# Reading an Antibody Interface, One Edit at a Time

Let's start with the surface. Our target is a DUF1310 family protein from Streptococcus cuniculi, and the binder, an antibody Fv, covers a mixed patch of it. On one side are strands, with S51, Y53 and K55 beside Q65 through V69. On the other are the loop from N82 to P87 and the short helical stretch V88, E89, N90. Acidic E75 and E95 sit within this patch, and so do basic R96 and K98.

Everything that follows, structures and outcomes alike, is computed from how a model rates the interface; nothing here is measured.

Target sequence: MCIIGALAGCGMNKENLTKEQQDRIVDEIIQNYTISSIQFTSFTKDRNTGSYYLKFTINDDEKLQTGLVFSHIEELDDVAYNIGLSPVENFAMLERKKGDMVQEKIDIRITYLGD

Starting binder, heavy then light chain: VH: EVQLVQSGAEVKKPGASVKVSCKASGYDFTDSYMYWVRQAPGQGLEWIGEIRPYKGKANFNEKFKSRATLTVDTSTSTAYLELSSLRSEDTAVYYCARLPPNSYWGQGTLVTVSS VL: DIQMTQSPSSLSASVGDRVTITCKASQNVLKYVAWFQQKPGKAPKGLIYSASKLESGVPSRFSGSGSGTDFTLTISSLQPEDFATYYCQQLFFSRWTFGQGTKVEIK

The predicted pose of the binder on its target:
């Protein structure tokens, strides 16, 4: 088992993610989903593949844990094209219905990496 | 009865485009996500992208993002994959599929790219 | 992308044998692994989802187990119709990657 901060032999490095980048991810999520909270739990880079992994939990519900994969750090500046939450069956009931308004972020409890 | 029926085989020259259709029946097309997978001869399965028919928004494997387009026509319950700037390595069987649980796969569409 | 590594790449077995195929994910994918069967010239067919749950209509000789990074598909008593290639797939992270496949041949 790899431990956060232990790099040798694991191939995963802890990476920095700004609050602005995390906010942008929330902005994209709420275009498609209605949520009450999001807790960002890790952001790492796999040295073997070069991929970035961002993990978070929705609504404090362990069944609503998920992750996103990015090929390049720059995708975090363009995240609007990249958000569908998996596994799909767990998040389907949270999908925003046609005609519903996009919620405001002030109504969402956000726990940032490092908080 | 759930069915995913794909368009017929295609032969294309390098540099051309191909558009594969996938007609769904036996379920509410807007309730399920559709994803596209290809399989080159003698090779494994490779995810191309996904589309949410209700919202029409697609996500892509980075490898295909610049060349692939996913669309839907909800009035005919049909999904489309268009792949441009074809190369010989794009020769494959292309599948549309519905995710687990209750997964279903189209019969596949062979696209052959040759000079 | 998440690498899904299957073992073995191929195996030969007799009717009635217990067959075990493993799949290792490069990241913790919790329990969100599916297994598919593909016969030559045919589309894949879903067998298992969420590591251990059978899809509708799948024979009970198929079972799945595992969580985190290590997953197993088991066929308790191999039948002639089970000759096929089997794939695992992670469905936890975006970009749903497949294993390279395991070909099961009858001796």
């Amino acid at each position: 088992m790899c431990i956060i901060g232990a790099l040798a032999g694991c191939g995963m490095n802890k990476e920095n993610l700004t609050k602005e980048q995390q906010d942008r991810i929330v902005d994209e999520i709420i275009q498609n989903y209605t949520i009450s909270s999001i807790q960002f739990t890790s952001f790492t880079k796999d040295r073997n593949t070069g991929s970035y992994y961002l993990k978070f939990t929705i609504n404090d519900d362990e069944k609503l844990q998920t992750g996103l994969v990015f090929s390049h750090i720059e995708e975090l500046d363009d995240v609007a094209y990249n958000i569908g939450l998996s596994p799909v069956e767990n998040f389907a009931m949270l999908e925003r219905k046609k005609g519903d308004m996009v919620q405001e972020k002030i109504d969402i409890r956000i726990t940032y990496l490092g908080d | 009865e759930v069915q995913l029926v794909q368009s017929g085989a295609e032969v294309k020259k390098p540099g051309a485009s191909v558009k594969v259709s996938c007609k769904a029946s036996g379920y509410d097309f807007t309730d399920s996500y559709m994803y596209w997978v290809r399989q080159a001869p003698g090779q494994g399965l490779e995810w191309i992208g996904e589309i949410r028919p209700y919202k029409g928004k697609a996500n892509f494997n980075e490898k295909f993002k610049s060349r692939a387009t996913l669309t839907v026509d909800t009035s005919t319950s049909t999904a489309y994959l268009e792949l441009s700037s074809l190369r010989s390595e794009d020769t494959a069987v292309y599948y549309c599929a519905r995710l687990p649980p209750n997964s279903y796969w189209g019969q596949g569409t062979l696209v052959t790219v040759s000079s | 992308d998440i690498q899904m590594t299957q073992s073995p790449s191929s195996l030969s077995a007799s009717v009635g044998d217990r067959v075990t195929i493993t799949c290792k994910a490069s990241q913790n994918v919790l329990k969100y692994v599916a297994w598919f069967q593909q016969k030559p010239g045919k589309a894949p067919k879903g067998l298992i989802y969420s590591a251990s749950k059978l899809e509708s209509g799948v024979p009970s000789r198929f079972s799945g187990s595992g969580s985190g990074t290590d997953f197993t598909l088991t066929i308790s008593s191999l039948q002639p119709e089970d000759f096929a290639t089997y794939y695992c797939q992670q469905l936890f992270f975006s970009r749903w990657t497949f294993g390279q496949g395991t070909k099961v041949e009858i001796k």

Binder residues carry the prefix H: or L:, and target residues have none. Numbering simply runs along each chain, not by an antibody scheme. In each round the edits go onto the current lead, and they stay only if the result is predicted to be better.

## Round 1: H:R52->S with L:L91->F

In the starting design, the side chain of H:R52 hydrogen-bonds to the backbone of the target's I83. L:L91 only grazes S86 and P87. This round edits both.

Here's what H:R52->S with L:L91->F is predicted to do to this binder: it lowers affinity, by a large margin. The model settles on no reliable placement for either new side chain. Serine is shorter than arginine and uncharged, so it may not replace that reach, but the pair can't be untangled.

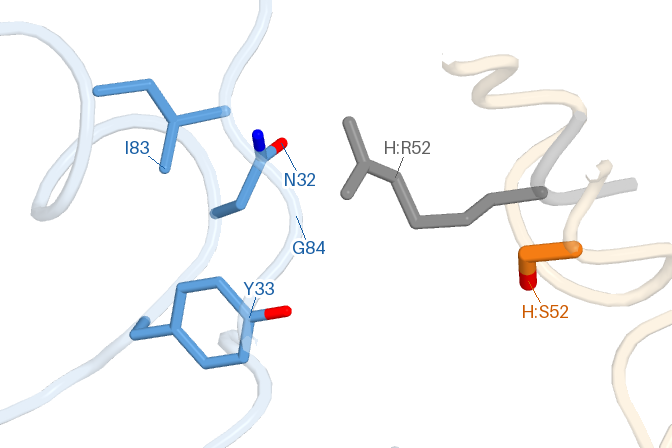
Close-up of H:R52->S, with the old side chain in gray, the new one in orange and the target's N32, Y33, I83 and G84 in blue. In every panel, a dashed line is a polar contact in that particular model; the text counts only contacts that most of the models share.

## Round 2: H:K57->Y with L:F92->K

H:K57 sits at the edge, just brushing N32. L:F92 does more, laying its ring against Q65 and T66.

Comment attached to H:K57->Y with L:F92->K: the pair is predicted to hurt binding badly. Neither new side chain gets a trustworthy position. A plausible reading is that lysine, flexible and charged, can't stand in for an aromatic ring here, though the tyrosine may share the blame.

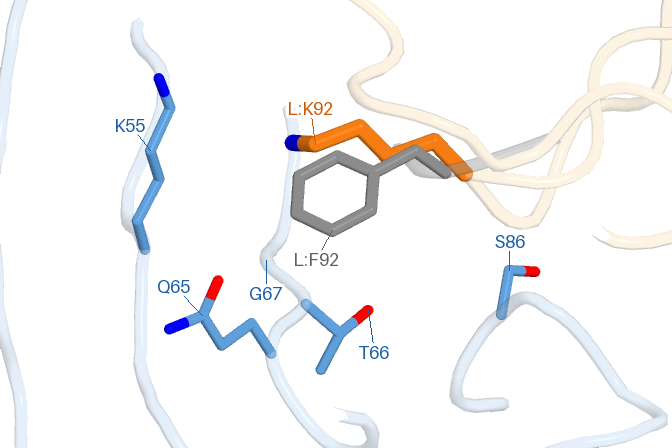
Close-up of L:F92->K, with the target's K55, Q65, T66, G67 and S86.

## Round 3: L:L30->F

This one is a single edit. L:L30, in the first light-chain loop, packs against Q65.

Binding of the binder after L:L30->F is predicted to be worse than that of the current lead. The phenylalanine isn't placed with confidence, so the contacts don't explain the drop. The ring may simply be too bulky for a spot that holds leucine.

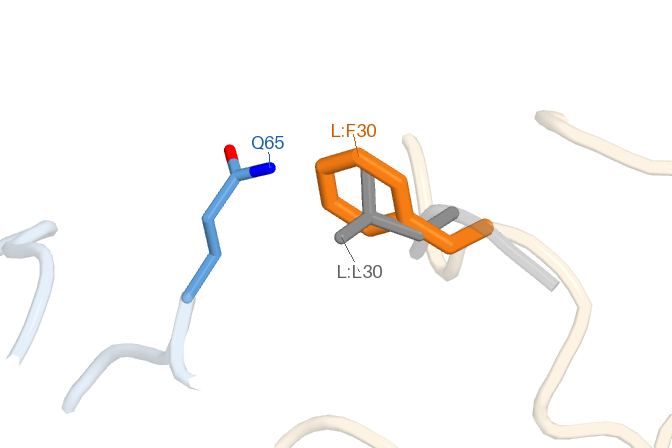
Close-up of L:L30->F, with the target's Q65.

## Round 4: L:R95->S

L:R95 is a busy residue. It packs on V69, hydrogen-bonds to S71 and forms a salt bridge with E75. The edit swaps it for serine and touches nothing else.

Under L:R95->S, the interface with the target is expected to become far weaker. The serine has no dependable pose, but serine carries no charge, so the salt bridge to E75 can't survive. That is the likeliest reason.

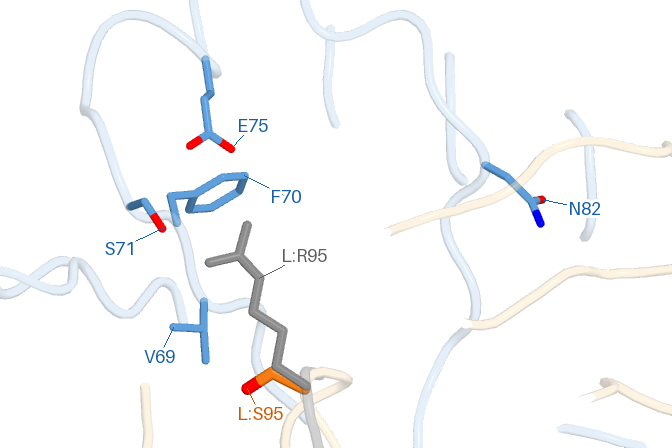
Close-up of L:R95->S, with the target's V69, F70, S71, E75 and N82.

## Round 5: H:K55->Y with L:R95->G

We're back at L:R95, with its same three contacts, and this time glycine goes in. Alongside it, H:K55 becomes tyrosine. That lysine reaches the backbone of N32 with a hydrogen bond, although it also sits near R96, a like charge.

Predicted binding affinity following H:K55->Y with L:R95->G turns out much lower. Neither replacement is placed reliably. Glycine has no side chain to answer E75, which probably accounts for some of the loss. What the tyrosine contributes stays hidden.

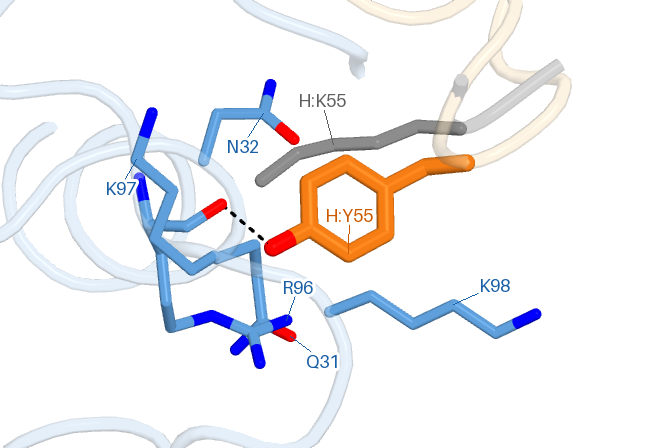
Close-up of H:K55->Y, with the target's Q31, N32, R96, K97 and K98.

## Round 6: H:Y33->R

Now the first heavy-chain loop. H:Y33 packs on V88 and hydrogen-bonds to E95, and the edit makes it arginine.

Here's what H:Y33->R is predicted to do to this binder: it raises affinity, and by a lot. The arginine forms a salt bridge with E95, packs on G84 and hydrogen-bonds to the backbone of L85. Nearby, H:R52 picks up a bond to the target's own Y33, H:K55 one to the N32 side chain, and the backbone of H:K57 one to N82. Placing a positive charge against acidic E95 is the likely gain. This edit is carried forward, and we have a new lead.

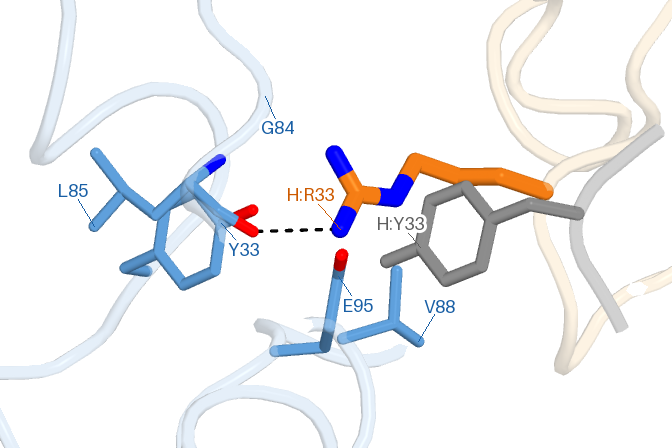
Close-up of H:Y33->R, with the target's Y33, G84, L85, V88 and E95.

## Round 7: L:Y49->F with L:F92->I

L:Y49 barely meets E89. L:F92 packs on Q65 and T66, and its backbone also hydrogen-bonds to T66.

Comment attached to L:Y49->F with L:F92->I: together they're predicted to hurt binding severely. The new L:F49 actually packs on E89. L:I92 keeps its backbone bond but loses touch with Q65, and hydrogen bonds from H:R52, H:K55 and L:S94 vanish elsewhere. Isoleucine is smaller and has no ring, so it probably covers less of this strand. The lead stands.

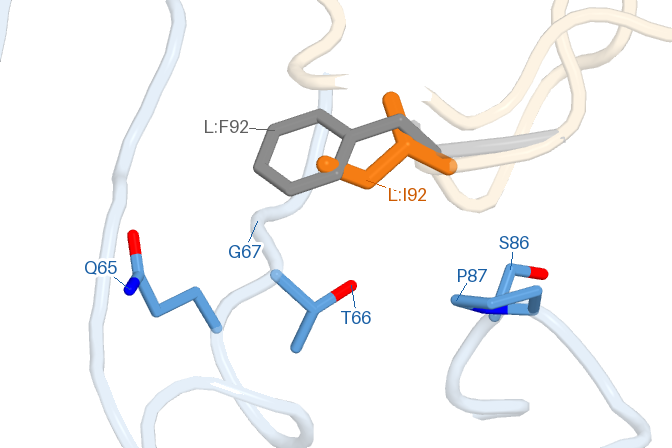
Close-up of L:F92->I, with the target's Q65, T66, G67, S86 and P87.

## Round 8: H:A58->G with L:F93->V

H:A58 sits lightly near N82. L:F93 is far more engaged, packing on Y53, K55, G67 and V69.

Binding of the binder after H:A58->G with L:F93->V is predicted to be much worse than that of the current lead. The glycine's contact hardly changes. The valine holds on to G67 and V69 but gives up Y53 and K55, and neighbouring L:S94 loses its bonds to G67 and V69. Valine's smaller bulk is the natural suspect, though the glycine isn't formally cleared.

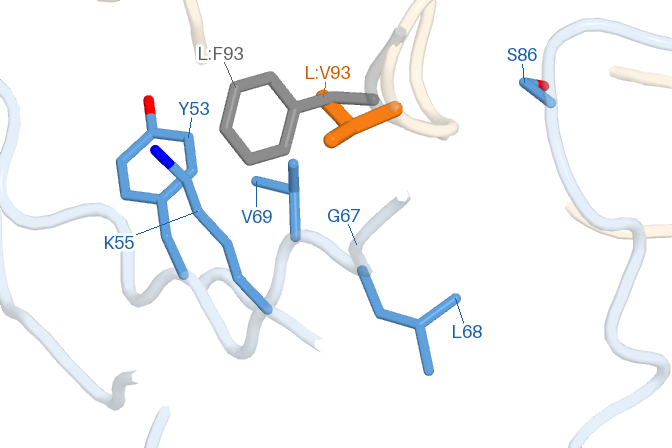
Close-up of L:F93->V, with the target's Y53, K55, G67, L68, V69 and S86.

## Round 9: L:Q27->K with L:Y32->W

L:Q27 packs on M12 and Y53. L:Y32 packs on P87 and hydrogen-bonds to N90. Both change.

Under L:Q27->K with L:Y32->W, the interface with the target is expected to become weaker. Lysine keeps Y53 but drops M12. Tryptophan spreads over K63, P87 and N90, yet the hydrogen bond to N90 is gone. Perhaps the extra surface doesn't repay that lost bond, but we can't say which edit does the harm.

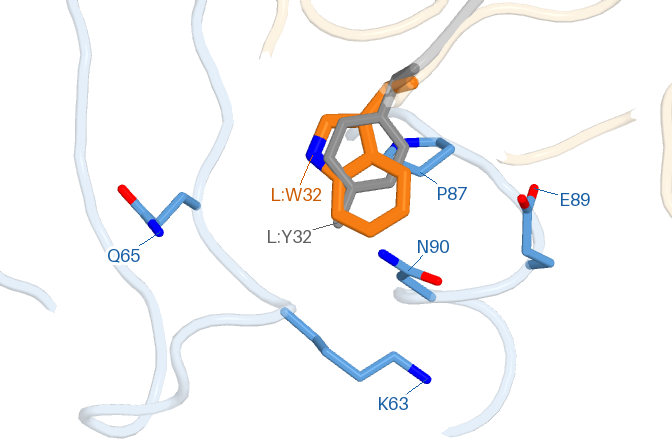
Close-up of L:Y32->W, with the target's K63, Q65, P87, E89 and N90.

## Round 10: H:R33->K with L:L30->N

Here's a question worth asking: is positive charge at H:33 enough? The lead's H:R33 has its salt bridge to E95, its bond to the L85 backbone and its packing on G84. Lysine replaces it, while L:L30, still resting on Q65, becomes asparagine.

Predicted binding affinity following H:R33->K with L:L30->N turns out far lower. Neither side chain finds a confident position. Lysine keeps the charge but has fewer ways to hydrogen-bond than arginine, which may matter here. Asparagine may also play a part.

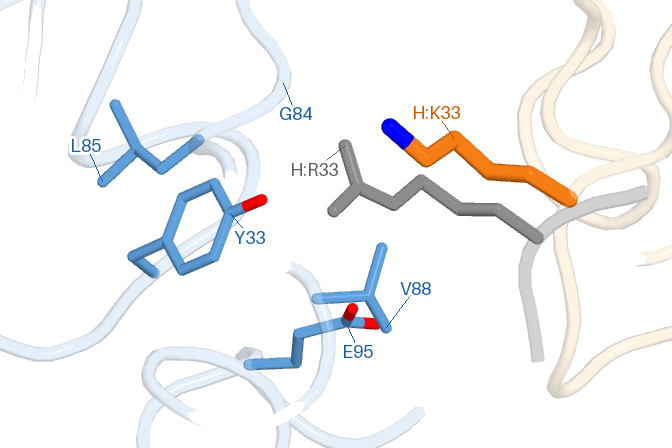
Close-up of H:R33->K, with the target's Y33, G84, L85, V88 and E95.

## Round 11: H:R52->N with L:W96->P

In the lead, H:R52 has become a hub. It packs on N32, hydrogen-bonds to the target's Y33 and N82 and to the backbone of I83, and pairs with E95. L:W96 packs on S86 and V88 and hydrogen-bonds to S86.

Here's what H:R52->N with L:W96->P is predicted to do to this binder: it lowers affinity drastically. Asparagine only skims N32 and N82, and proline makes no lasting contact. Asparagine is short and uncharged, so losing the E95 salt bridge is a likely part of the cost. Losing the tryptophan may be another.

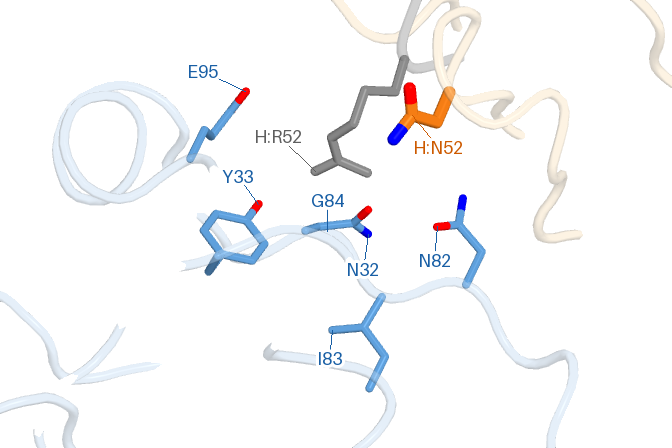
Close-up of H:R52->N, with the target's N32, Y33, N82, I83, G84 and E95.

## Round 12: H:K55->R with L:L91->T

H:K55 hydrogen-bonds to the backbone of Q31 and to N32, still with R96's like charge nearby. L:L91 has only its faint touch on S86 and P87.

Comment attached to H:K55->R with L:L91->T: the pair is predicted to help binding. Arginine keeps the bond to N32 and now packs on Q31, while threonine touches as little as leucine did. Elsewhere the ledger is mixed: H:Y54 gains a bond to the G99 backbone, but L:W96 loses its bond to S86. Arginine's larger head group may help, but the contacts don't settle it. Both edits go forward in a new lead.

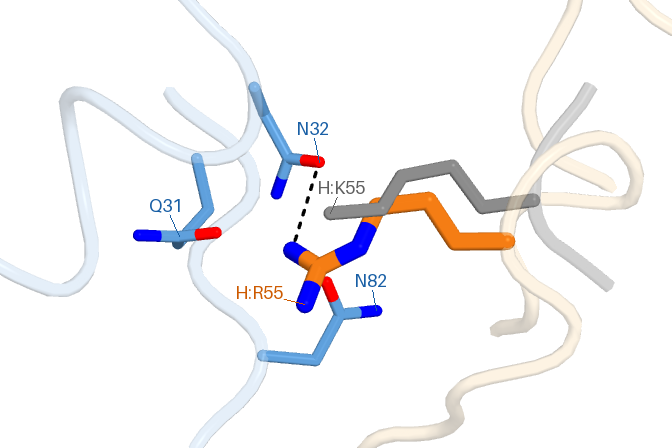
Close-up of H:K55->R, with the target's Q31, N32 and N82.

## Round 13: H:Y54->T with L:L30->R

H:Y54 packs on K98 and hydrogen-bonds to the backbone of G99. L:L30 still packs on Q65.

Binding of the binder after H:Y54->T with L:L30->R is predicted to be far worse than that of the current lead. Threonine keeps some packing on K98 but loses the G99 bond. The new arginine hydrogen-bonds to Q65, yet it lies close to K55, and that repulsion between like charges may count against it. The shares can't be divided.

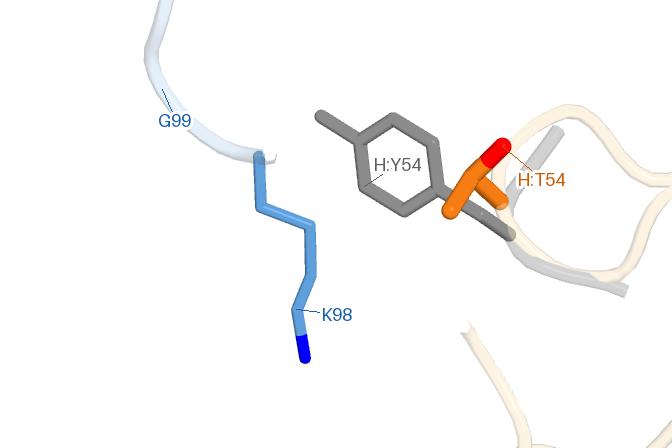
Close-up of H:Y54->T, with the target's K98 and G99.

## Round 14: L:F93->H

L:F93 again, and this time alone. It packs on Y53, K55, G67 and V69, and histidine takes its place.

Under L:F93->H, the interface with the target is expected to become much weaker. Histidine still reaches Y53, K55 and V69 and misses only G67, and L:S94 even regains contacts with L68 and V69. So the contact list understates the loss. Histidine is more polar than phenylalanine, which may suit this patch poorly.

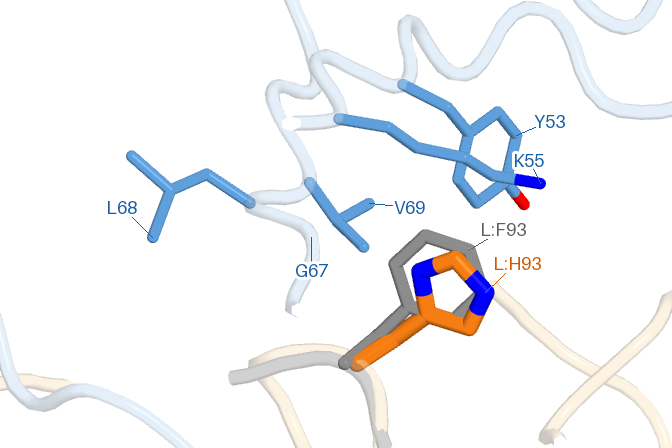
Close-up of L:F93->H, with the target's Y53, K55, G67, L68 and V69.

## Round 15: H:R52->N with L:L30->D

H:R52 still packs on N32, bonds to the target's Y33 and the I83 backbone, and pairs with E95. Asparagine is tried there again, now with L:L30->D, which edits the leucine on Q65.

Predicted binding affinity following H:R52->N with L:L30->D turns out lower. Asparagine manages one hydrogen bond, to N32, and the aspartate holds nothing steadily. Losing arginine's charge opposite E95 again looks costly, though aspartate could be adding to it.

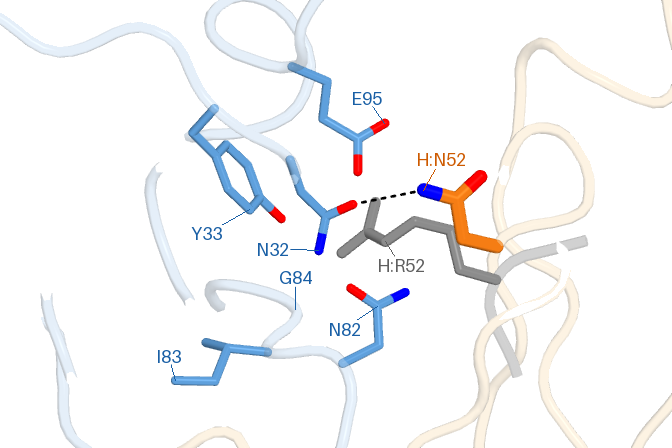
Close-up of H:R52->N, with the target's N32, Y33, N82, I83, G84 and E95.

## Round 16: H:Y54->F with L:Y49->N

H:Y54 has its packing on K98 and its bond to the G99 backbone. L:Y49 now packs on E89.

Here's what H:Y54->F with L:Y49->N is predicted to do to this binder: it keeps affinity about unchanged. Phenylalanine loses the G99 bond but packs across R96, K97 and K98, while asparagine barely reaches E89. Keeping an aromatic ring at H:54 may be what matters most there. With no gain, the lead stays as it was.

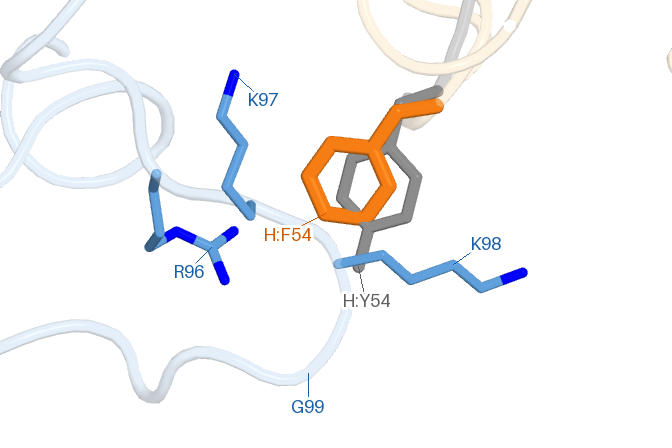
Close-up of H:Y54->F, with the target's R96, K97, K98 and G99.

## Round 17: L:Y49->T

Now L:Y49 by itself, packed on E89, becomes threonine.

Comment attached to L:Y49->T: by prediction, it seems not to matter much for binding. Threonine just grazes E89, and the H:Y54 bond to G99 drops out as well. The tyrosine's packing on E89 probably contributes little. Again, the lead doesn't change.

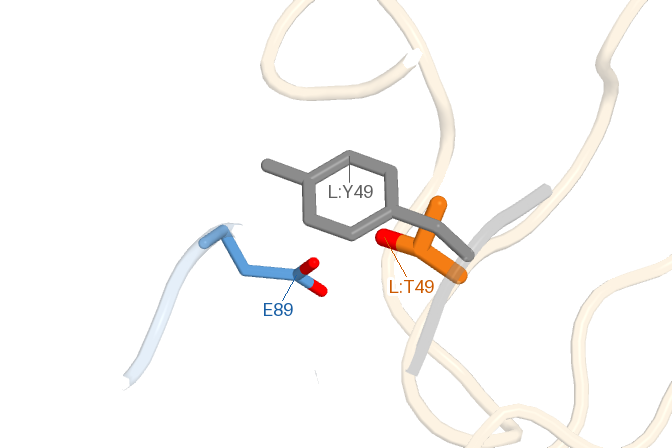
Close-up of L:Y49->T, with the target's E89.

## Round 18: H:P100->S with L:S94->N

H:P100 lies loosely by V88 and E89. L:S94 shares a backbone-to-backbone hydrogen bond with G67.

Binding of the binder after H:P100->S with L:S94->N is predicted to be better than that of the current lead. Asparagine keeps the G67 bond, packs on L68, and its side chain bonds to the V69 backbone. The serine at H:100 holds nothing steadily. Asparagine's larger polar side chain may help it engage the strand, although L:S94 makes similar contacts in some earlier models. Both edits are kept.

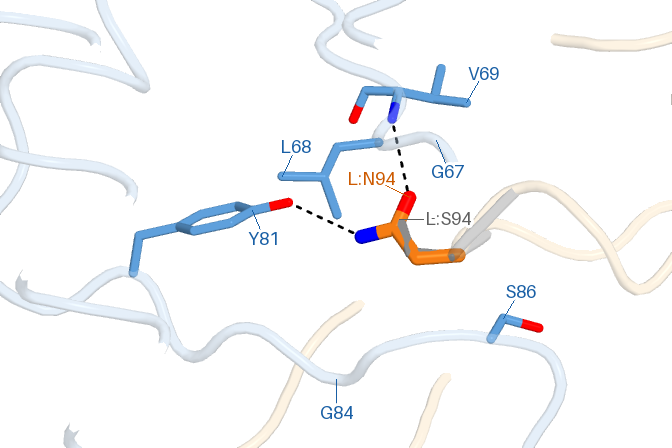
Close-up of L:S94->N, with the target's G67, L68, V69, Y81, G84 and S86.

## Where we end up

That last design is the overall best, and it is predicted to be far better than the start. It carries H:Y33->R, H:K55->R, H:P100->S, L:L91->T and L:S94->N.

Final binder, heavy then light chain: VH: EVQLVQSGAEVKKPGASVKVSCKASGYDFTDSRMYWVRQAPGQGLEWIGEIRPYRGKANFNEKFKSRATLTVDTSTSTAYLELSSLRSEDTAVYYCARLSPNSYWGQGTLVTVSS VL: DIQMTQSPSSLSASVGDRVTITCKASQNVLKYVAWFQQKPGKAPKGLIYSASKLESGVPSRFSGSGSGTDFTLTISSLQPEDFATYYCQQTFFNRWTFGQGTKVEIK

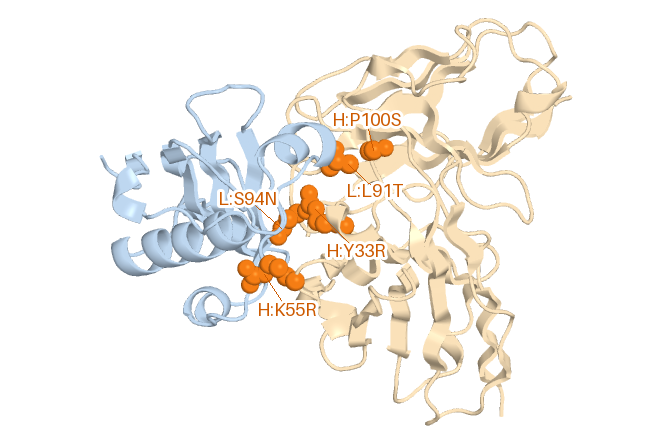
The whole final complex, with the target in pale blue, the binder in pale orange and the side chains that differ from the start as orange spheres.

## What this target wants from a binder

The predictions favor arginines facing the target's acids. L:R95 answers E75, and serine there is costly on its own. H:R33 answers E95, and its arrival is the clearest single gain. Lysine at H:33 does badly, but only in a pair. H:R52 also faces E95, and every pair that removes it loses.

The strand from Q65 to V69 favors aromatic side chains. At L:93, histidine alone is heavily penalized, and valine fares badly in a pair. L:F92 looks similar, though only paired edits test it. L:L30 is best left as leucine: phenylalanine alone is worse, and asparagine, arginine and aspartate all sit in losing pairs.

At H:54, an aromatic ring seems to suit the basic stretch around K98, since phenylalanine holds level in its pair and threonine doesn't. L:49 is forgiving, as threonine there changes little. Arginine at H:55 and asparagine at L:94 both come with favored pairs, so they're promising but not proven on their own.

What to avoid, then, is trimming or neutralizing those arginines, shrinking the light-chain aromatics, or judging an edit by its contact count alone.